# Nanobody variants against a HicA family toxin

The target is a bacterial type II toxin-antitoxin system HicA family toxin.

Target sequence: MTRKAKLYAKARVNPRGLRFAEFVALVKAFGFAFDHQTGSHRIHKHATIGRIVNVQPASDGKAKAVQVRAFLAIIERYGLSLEDEG

Starting nanobody, numbered sequentially along the chain: QVQLQESGGGLVQAGGSLRLSCAASGRTDSIKRMGWFRQAPGKEREFVAAITWIVGKTKYVDSVKGRFTISRDNSKNTVYLEMNSLKPEDTAVYYCGADGEPGFIRRSVDGYDYWGQGTQVTVSS

Computed backbone of the complex, before any changes:
Amino acid sequence: MTRKAKLYAKARVNPRGLRFAEFVALVKAFGFAFDHQTGSHRIHKHATIGRIVNVQPASDGKAKAVQVRAFLAIIERYGLSLEDEG
Amino acid sequence: QVQLQESGGGLVQAGGSLRLSCAASGRTDSIKRMGWFRQAPGKEREFVAAITWIVGKTKYVDSVKGRFTISRDNSKNTVYLEMNSLKPEDTAVYYCGADGEPGFIRRSVDGYDYWGQGTQVTVSS
Repeated sequence: MTRKAKLYAKARVNPRGLRFAEFVALVKAFGFAFDHQTGSHRIHKHATIGRIVNVQPASDGKAKAVQVRAFLAIIERYGLSLEDEG
Repeated sequence: QVQLQESGGGLVQAGGSLRLSCAASGRTDSIKRMGWFRQAPGKEREFVAAITWIVGKTKYVDSVKGRFTISRDNSKNTVYLEMNSLKPEDTAVYYCGADGEPGFIRRSVDGYDYWGQGTQVTVSS
């Protein structure tokens, strides 16, 4: 299992356990690219589906669980995939 | 429930071409990707190609890269496998599979929930 596949599995099992840098890497692995920043809000956009993902660090260096869950809902809704084997 | 129906198989000489189709019906809104597998006599069913439904991301087994092309037509709930430069070792029953779970392009048989009946492809030398 690749690093990105492990991060995806981790996000599904424990959204609260994902570090901020891990969440950024995972968002990019699913085809989102950094678009712009407003304050602490780092907006990433997927060119094909036109959706955005907001990524902010929590005070403990982790990703915000609500944003991880919202990202996972986009993956489900649009059927996005890594290139890794499951 | 999703029902899958393959078509387009047949007998072709080496170097020839075939186009397989797989039409999906039933609860097709749950499909996130579709794939083609093949099973030669005495062998296990093995991955050939897959495509994701909305984005159209593709994956191929190395032995067919450059020769086979998977595509889809979302309006017809159908995937295609365009097979060119066919070789005798491509002889097999070709199965269409559908996977409802997002996140991965599955290459294993276990990763697909729905299967068609298969269509025979025979490549003579």

Every structure and every effect on binding described here comes from a computed prediction, and none has been measured.

## 1. Gly103Ala

For Gly103Ala, predicted binding to the target is lower than for the starting design. Gly103, in the binder's CDR3, makes backbone-to-backbone hydrogen bonds with the target's loop residues Leu80 and Leu82. With alanine, no reliable binding pose emerges. Glycine allows close approaches and unusual backbone angles, so even an added methyl group may disturb this pairing.

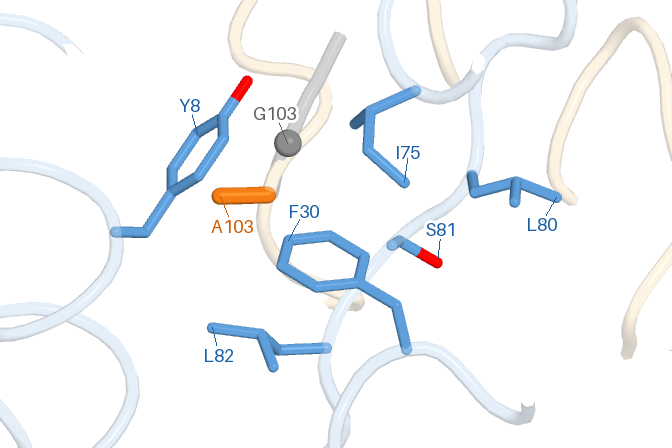
Gly103Ala near Leu80, Ser81 and Leu82, with the old side chain in gray, the new one in orange and target residues in blue. These views use one predicted model apiece and draw its polar contacts as dashes; the text counts only contacts that most of the models share.

## 2. Lys32Gln + Ile54Val + Ile105Val

This variant is predicted to lower affinity. In the starting binder, Lys32 of CDR1 hydrogen-bonds to the backbone of the target's Glu76 and rests against Gly79. Ile54 of CDR2 packs against the target's Tyr78, while Ile105 of CDR3 only grazes the target. All three side chains become shorter and may lose reach, but the variant's placement is too uncertain to show which matters.

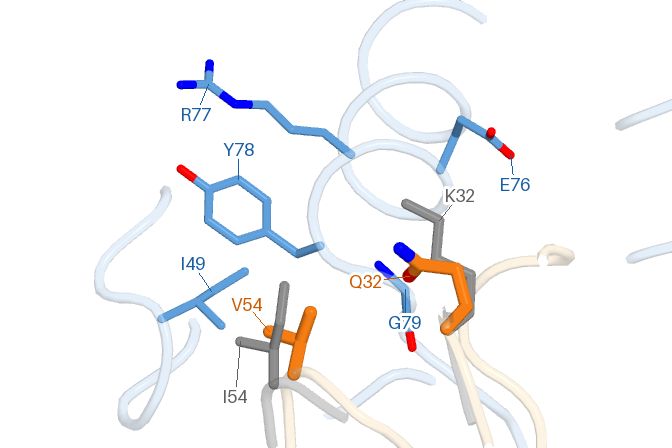
Ile54Val and Lys32Gln, overlaid on the earlier pose, near target Glu76, Tyr78 and Gly79.

## 3. Lys32Leu + Phe104Leu + Ile105Phe

Together, these replacements reduce predicted binding. The binder's Phe104, in CDR3, lies against the target's Ala5, Tyr8, Leu82 and last residues, Asp84 to Gly86. Leucine is hydrophobic but lacks that broad aromatic face, and at position 32 it cannot make lysine's side-chain hydrogen bond. Either loss could contribute, as could the added bulk at 105, and no dependable pose separates them.

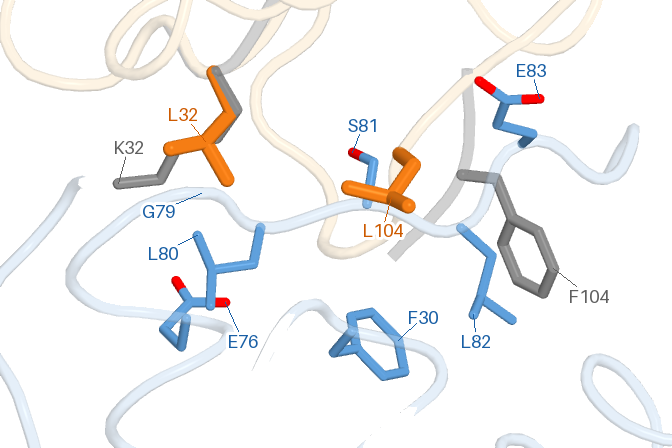
Phe104Leu and Lys32Leu, overlaid on the earlier pose, near target Glu76, Gly79 and Leu82.

## 4. Ile105His

The Ile105His replacement compromises predicted affinity. The binder's Ile105 brushes the target's Ser81, Leu82, Asp84 and Glu85, and with a polar ring in its place the complex cannot be modelled with confidence. Such slight contacts do not explain the loss.

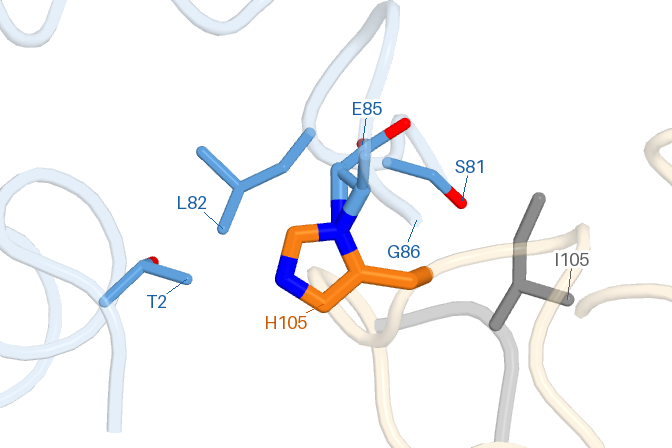
Ile105His near target Thr2, Ser81, Leu82 and Glu85.

## 5. Pro102Ala

Pro102Ala is predicted to bind about on par with the best design so far. Alanine keeps the contacts that this CDR3 proline makes with the target's Ile75, Glu76 and Gly79, at the end of a helix, suggesting that a small nonpolar side chain is enough.

Elsewhere, the binder's Val55 gains contact with the target's His46. Binder Arg33 loses its hydrogen bond to target Ser81, and the salt bridges from binder Lys59 and Glu101 to target Glu83 and Arg12, respectively, disappear. With no net gain, proline stays.

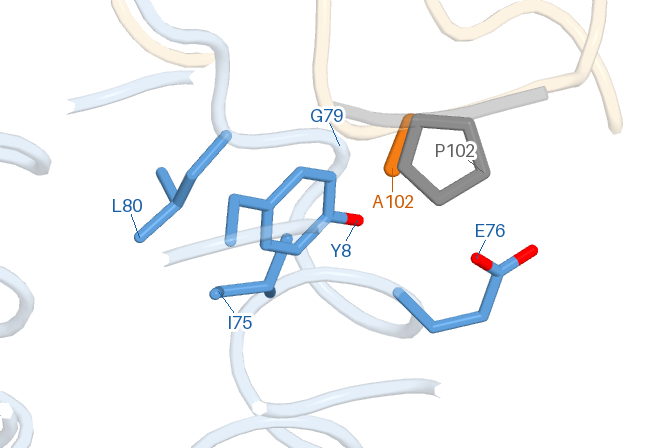
Pro102Ala near target Ile75, Glu76 and Gly79.

## 6. Lys57Ile

The modelled interface after Lys57Ile is plausibly less stable. The binder's Lys57, in CDR2, hydrogen-bonds to the backbone of the target's Ser81 and lies against Glu83. Isoleucine offers neither a side-chain donor nor a positive charge, which may matter in this arrangement, and the variant finds no convincing pose.

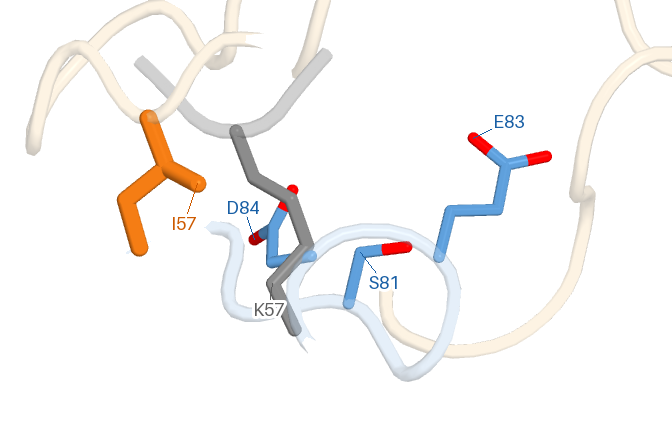
Lys57Ile near target Ser81, Glu83 and Asp84.

## 7. Ile54Arg + Lys57Arg + Glu101Pro

For this combination, predicted binding is lower. The binder gains a charge where Ile54 meets the target's Tyr78, carries a bulkier charged group at 57, and loses the CDR3 glutamate that pairs with the target's Arg12. Proline also restricts the backbone. The pose is unresolved, so no single cause can be assigned.

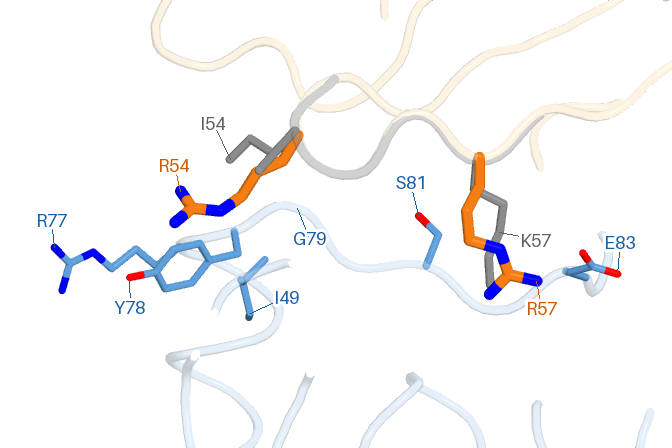
Lys57Arg and Ile54Arg, overlaid on the earlier pose, near target Tyr78, Ser81 and Glu83.

## 8. Lys57Tyr

Variant Lys57Tyr is computed to be affinity-lowering, and its position on the target is uncertain. Tyrosine can donate a hydrogen bond, but its rigid, neutral ring may be a poor stand-in for the flexible lysine that reaches the target's Ser81 backbone.

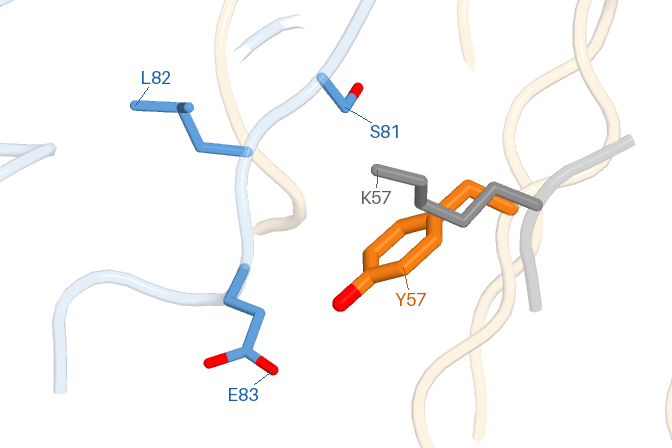
Lys57Tyr near target Ser81, Leu82 and Glu83.

## 9. Lys57Arg + Pro102Tyr + Gly103Glu

The predicted effect of these replacements is to reduce binding. Alongside the change in CDR2, two compact CDR3 residues become large where the binder approaches the target's Ile75 and Leu80. Crowding at 103 would fit the alanine result, but with three changes and no trustworthy pose, that remains an inference.

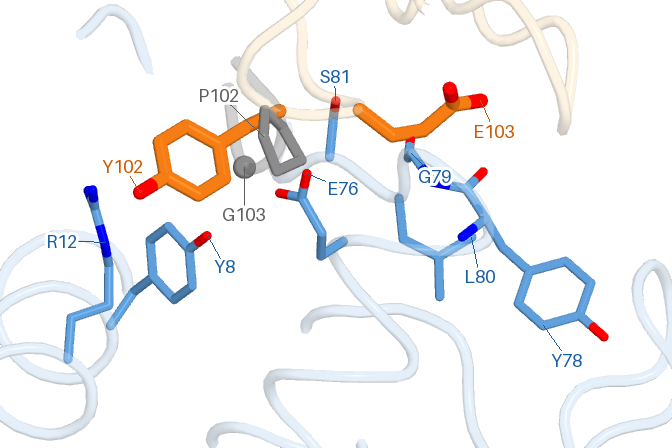
Gly103Glu and Pro102Tyr, overlaid on the earlier pose, near target Tyr8, Glu76 and Leu80.

## 10. Glu101Ile + Phe104Leu + Arg107Thr

This set is expected to compromise affinity. It removes the binder's charge partner for the target's Arg12, the aromatic ring beside Tyr8, and the long CDR3 arginine lying against Glu85. Any of these could matter, and the model offers no firm placement from which to judge.

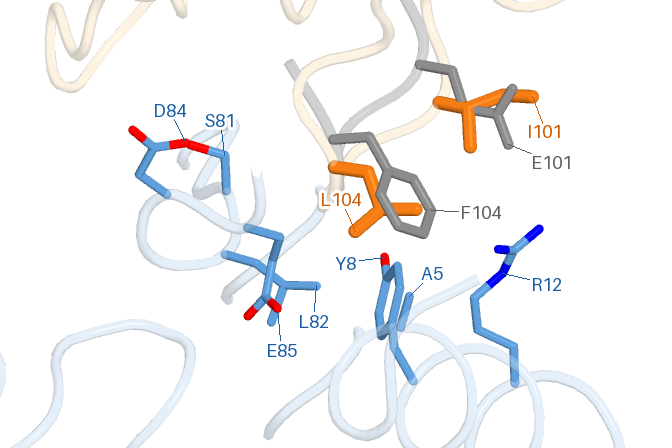
Phe104Leu and Glu101Ile near target Tyr8, Arg12 and Leu82.

## 11. Arg107Lys

With Arg107Lys, the binder is likely looser in the prediction than the best design so far, and it has no well-defined pose. The positive charge is retained, so charge alone seems insufficient. Arginine's broad, flat end may sit better against the target's Glu85.

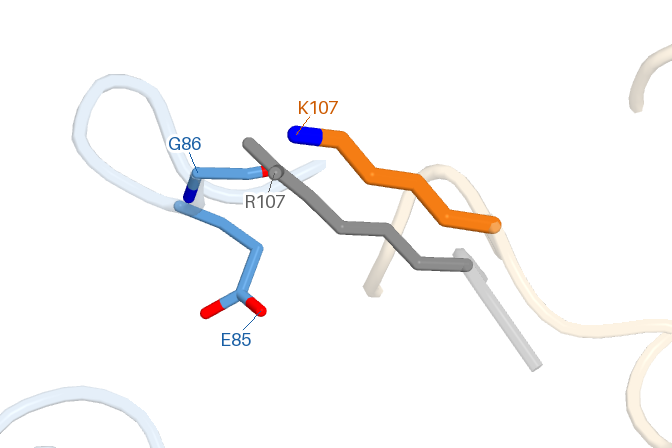
Arg107Lys near target Glu85 and Gly86.

## 12. Ile54Thr + Ile105Ser + Arg107Lys

The predicted interface after these replacements is plausibly less stable. Two binder isoleucines become smaller and polar, including the one against the target's Tyr78. No credible pose results, but Arg107Lys is unfavorable by itself, so this says little about the other two changes.

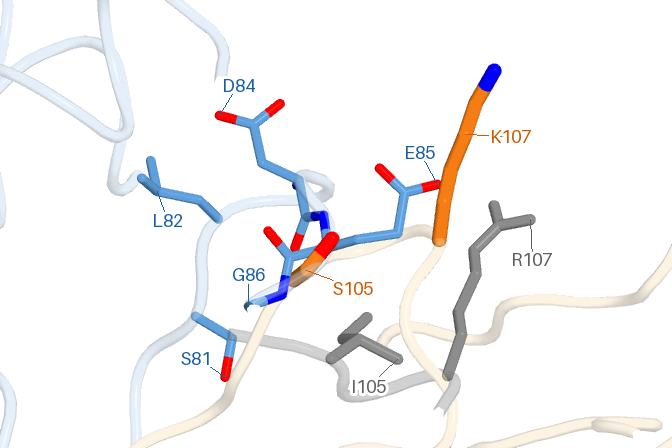
Ile105Ser and Arg107Lys, overlaid on the earlier pose, near target Ser81, Leu82 and Glu85.

## 13. Arg33Gly + Phe104Leu + Ile105Pro

For this variant, computed binding is lower. The binder loses the CDR1 side chain that hydrogen-bonds to the target's Ser81, along with the ring at 104, while proline constrains CDR3. The complex is too poorly defined to separate these effects. Every variant containing Phe104Leu fares worse, though each carries other changes.

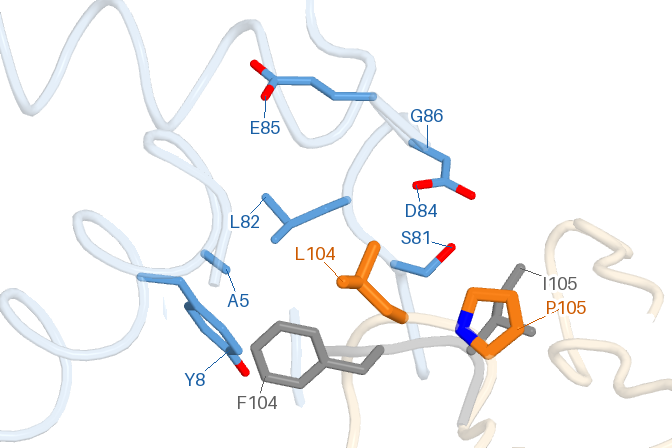
Phe104Leu and Ile105Pro near target Ala5, Tyr8 and Leu82.

## 14. Arg33Val

Variant Arg33Val is predicted to be strongly affinity-enhancing and becomes the best design so far. Valine gives up the hydrogen bond to the target's Ser81 and makes no lasting target contact itself. The binder's Lys32 now packs against the target's Glu76, and its Lys57 hydrogen-bonds to the backbone of Leu82. The salt bridges from binder Lys59 and Glu101 are lost.

These contacts do not readily explain so large a gain. Possibly, replacing a long charged side chain with a compact, branched one lets the neighboring loops settle better.

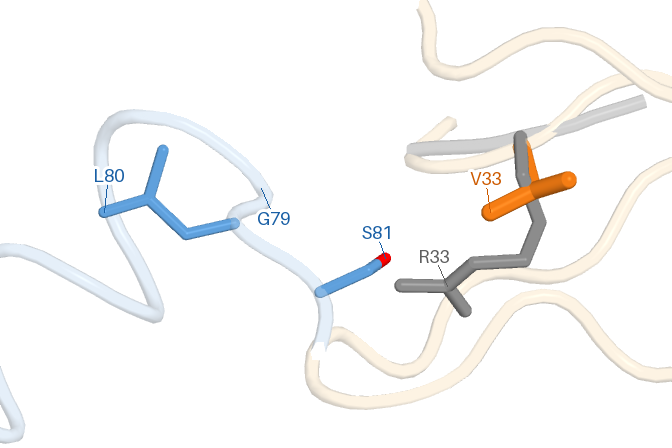
Arg33Val near target Gly79, Leu80 and Ser81.

## 15. Lys57Ile

Added to the Val33 design, Lys57Ile sharply reduces predicted binding. Isoleucine cannot supply the lysine's hydrogen bond to the backbone of the target's Leu82, and no secure pose is found. As in variant 6, nothing appears to compensate when this replacement is made alone.

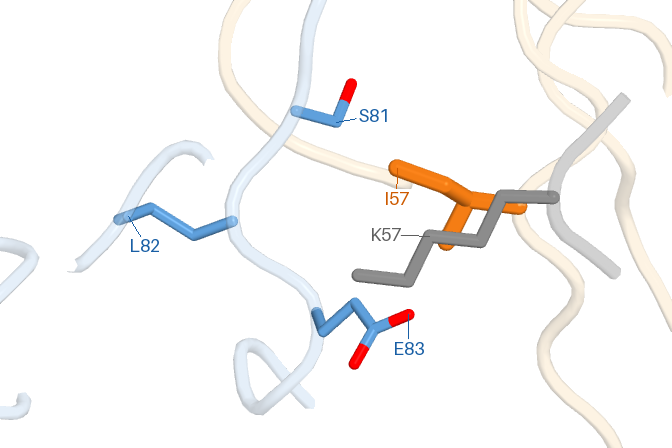
Lys57Ile near target Ser81, Leu82 and Glu83.

## 16. Thr52Ile + Lys57Asn + Phe104Arg

These replacements severely compromise predicted affinity. The binder's Thr52, in CDR2, only skims the target's Gly79 and Ser81. Asparagine at 57 may be too short to reach the Leu82 backbone, and arginine at 104 brings charge to the largely nonpolar patch of Ala5, Tyr8 and Leu82. Without a reliable pose, these explanations remain untested.

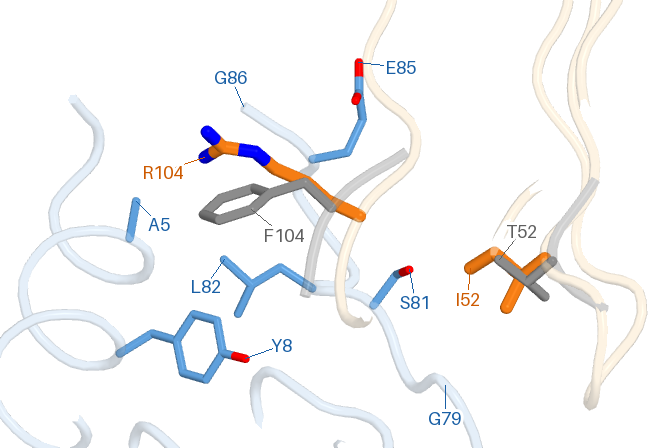
Phe104Arg and Thr52Ile, overlaid on the earlier pose, near target Tyr8, Ser81 and Leu82.

## 17. Ile105His

With Ile105His, predicted binding is far looser than for the best design so far. The binder's Ile105 now has only a glancing contact with the target's Ser81, yet histidine again leaves the pose undetermined. The contacts give no clear reason.

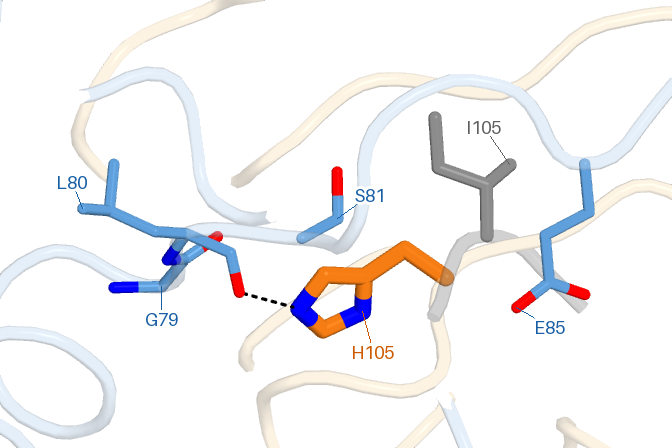
Ile105His near target Gly79, Leu80, Ser81 and Glu85.

## 18. Lys57Ile + Asp99Gln + Ile105His

The modelled interface after this combination is plausibly more stable, and all three replacements are kept alongside Val33. The binder's Ile57 trades the hydrogen bond to the target's Leu82 for packing against Thr48. His105 hydrogen-bonds to the target's Thr2 and packs against Thr2 and Leu82. Position 99, in CDR3, has no persistent target contact as either aspartate or glutamine.

The binder's Val55 shifts from the target's Thr48 to Ile49 and Tyr78, Phe104 gains a backbone hydrogen bond with Leu82, and Lys32 stops packing against Glu76 and Gly79. This suggests a shifted pose that accommodates two replacements that are unfavorable alone. Removing the charge at 99 may enable the shift, but Asp99Gln is never tested separately, so the credit belongs to the combination.

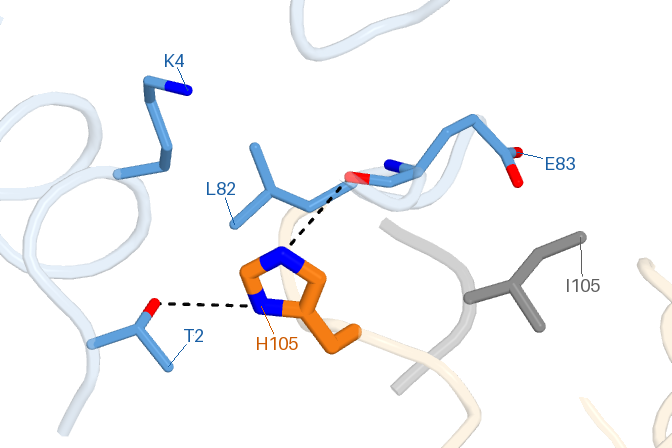
Ile105His, with the old binder overlaid on the new pose, near target Thr2, Lys4, Leu82 and Glu83.

## The resulting design

The best design overall is variant 18, carrying Arg33Val + Lys57Ile + Asp99Gln + Ile105His. It is predicted to bind far better than the starting nanobody, with moderate confidence in the interface.

Final sequence: QVQLQESGGGLVQAGGSLRLSCAASGRTDSIKVMGWFRQAPGKEREFVAAITWIVGITKYVDSVKGRFTISRDNSKNTVYLEMNSLKPEDTAVYYCGAQGEPGFHRRSVDGYDYWGQGTQVTVSS

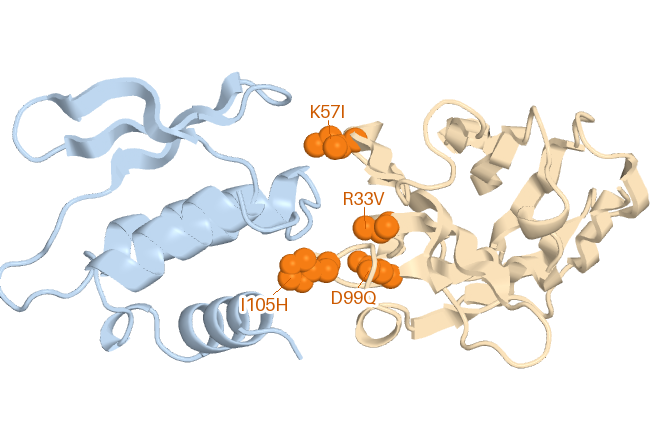
The whole final complex, with the target pale blue, the binder pale orange and side chains that differ from the start as orange spheres.

## What this target wants from a binder

The predictions favor a CDR3 that pairs its backbone with the target's Leu80 and Leu82, through binder positions 103 and 104. They favor glycine at 103 and proline or alanine at 102, against the target's Ile75, Glu76 and Gly79. Phenylalanine is the safest choice at 104, although it is never replaced alone. In CDR2, the nonpolar Ile54, Val55 and Ile57 cover the target's Thr48, Ile49 and Tyr78.

Complementary charges surround these contacts in the final model. The binder's Lys32 pairs with the target's Glu76, Arg106 with Glu83, Lys59 and Arg107 with Asp84, and Glu101 with Arg12. Not all appear essential, since the large predicted gain from valine at 33 comes while the bridges from 59 and 101 are lost.

The predictions argue against adding a side chain at 103, swapping Arg107 for lysine, or returning to arginine at 33. They also discourage introducing Ile57 or His105 alone: those residues are favored only together and with Gln99, in the Val33 design.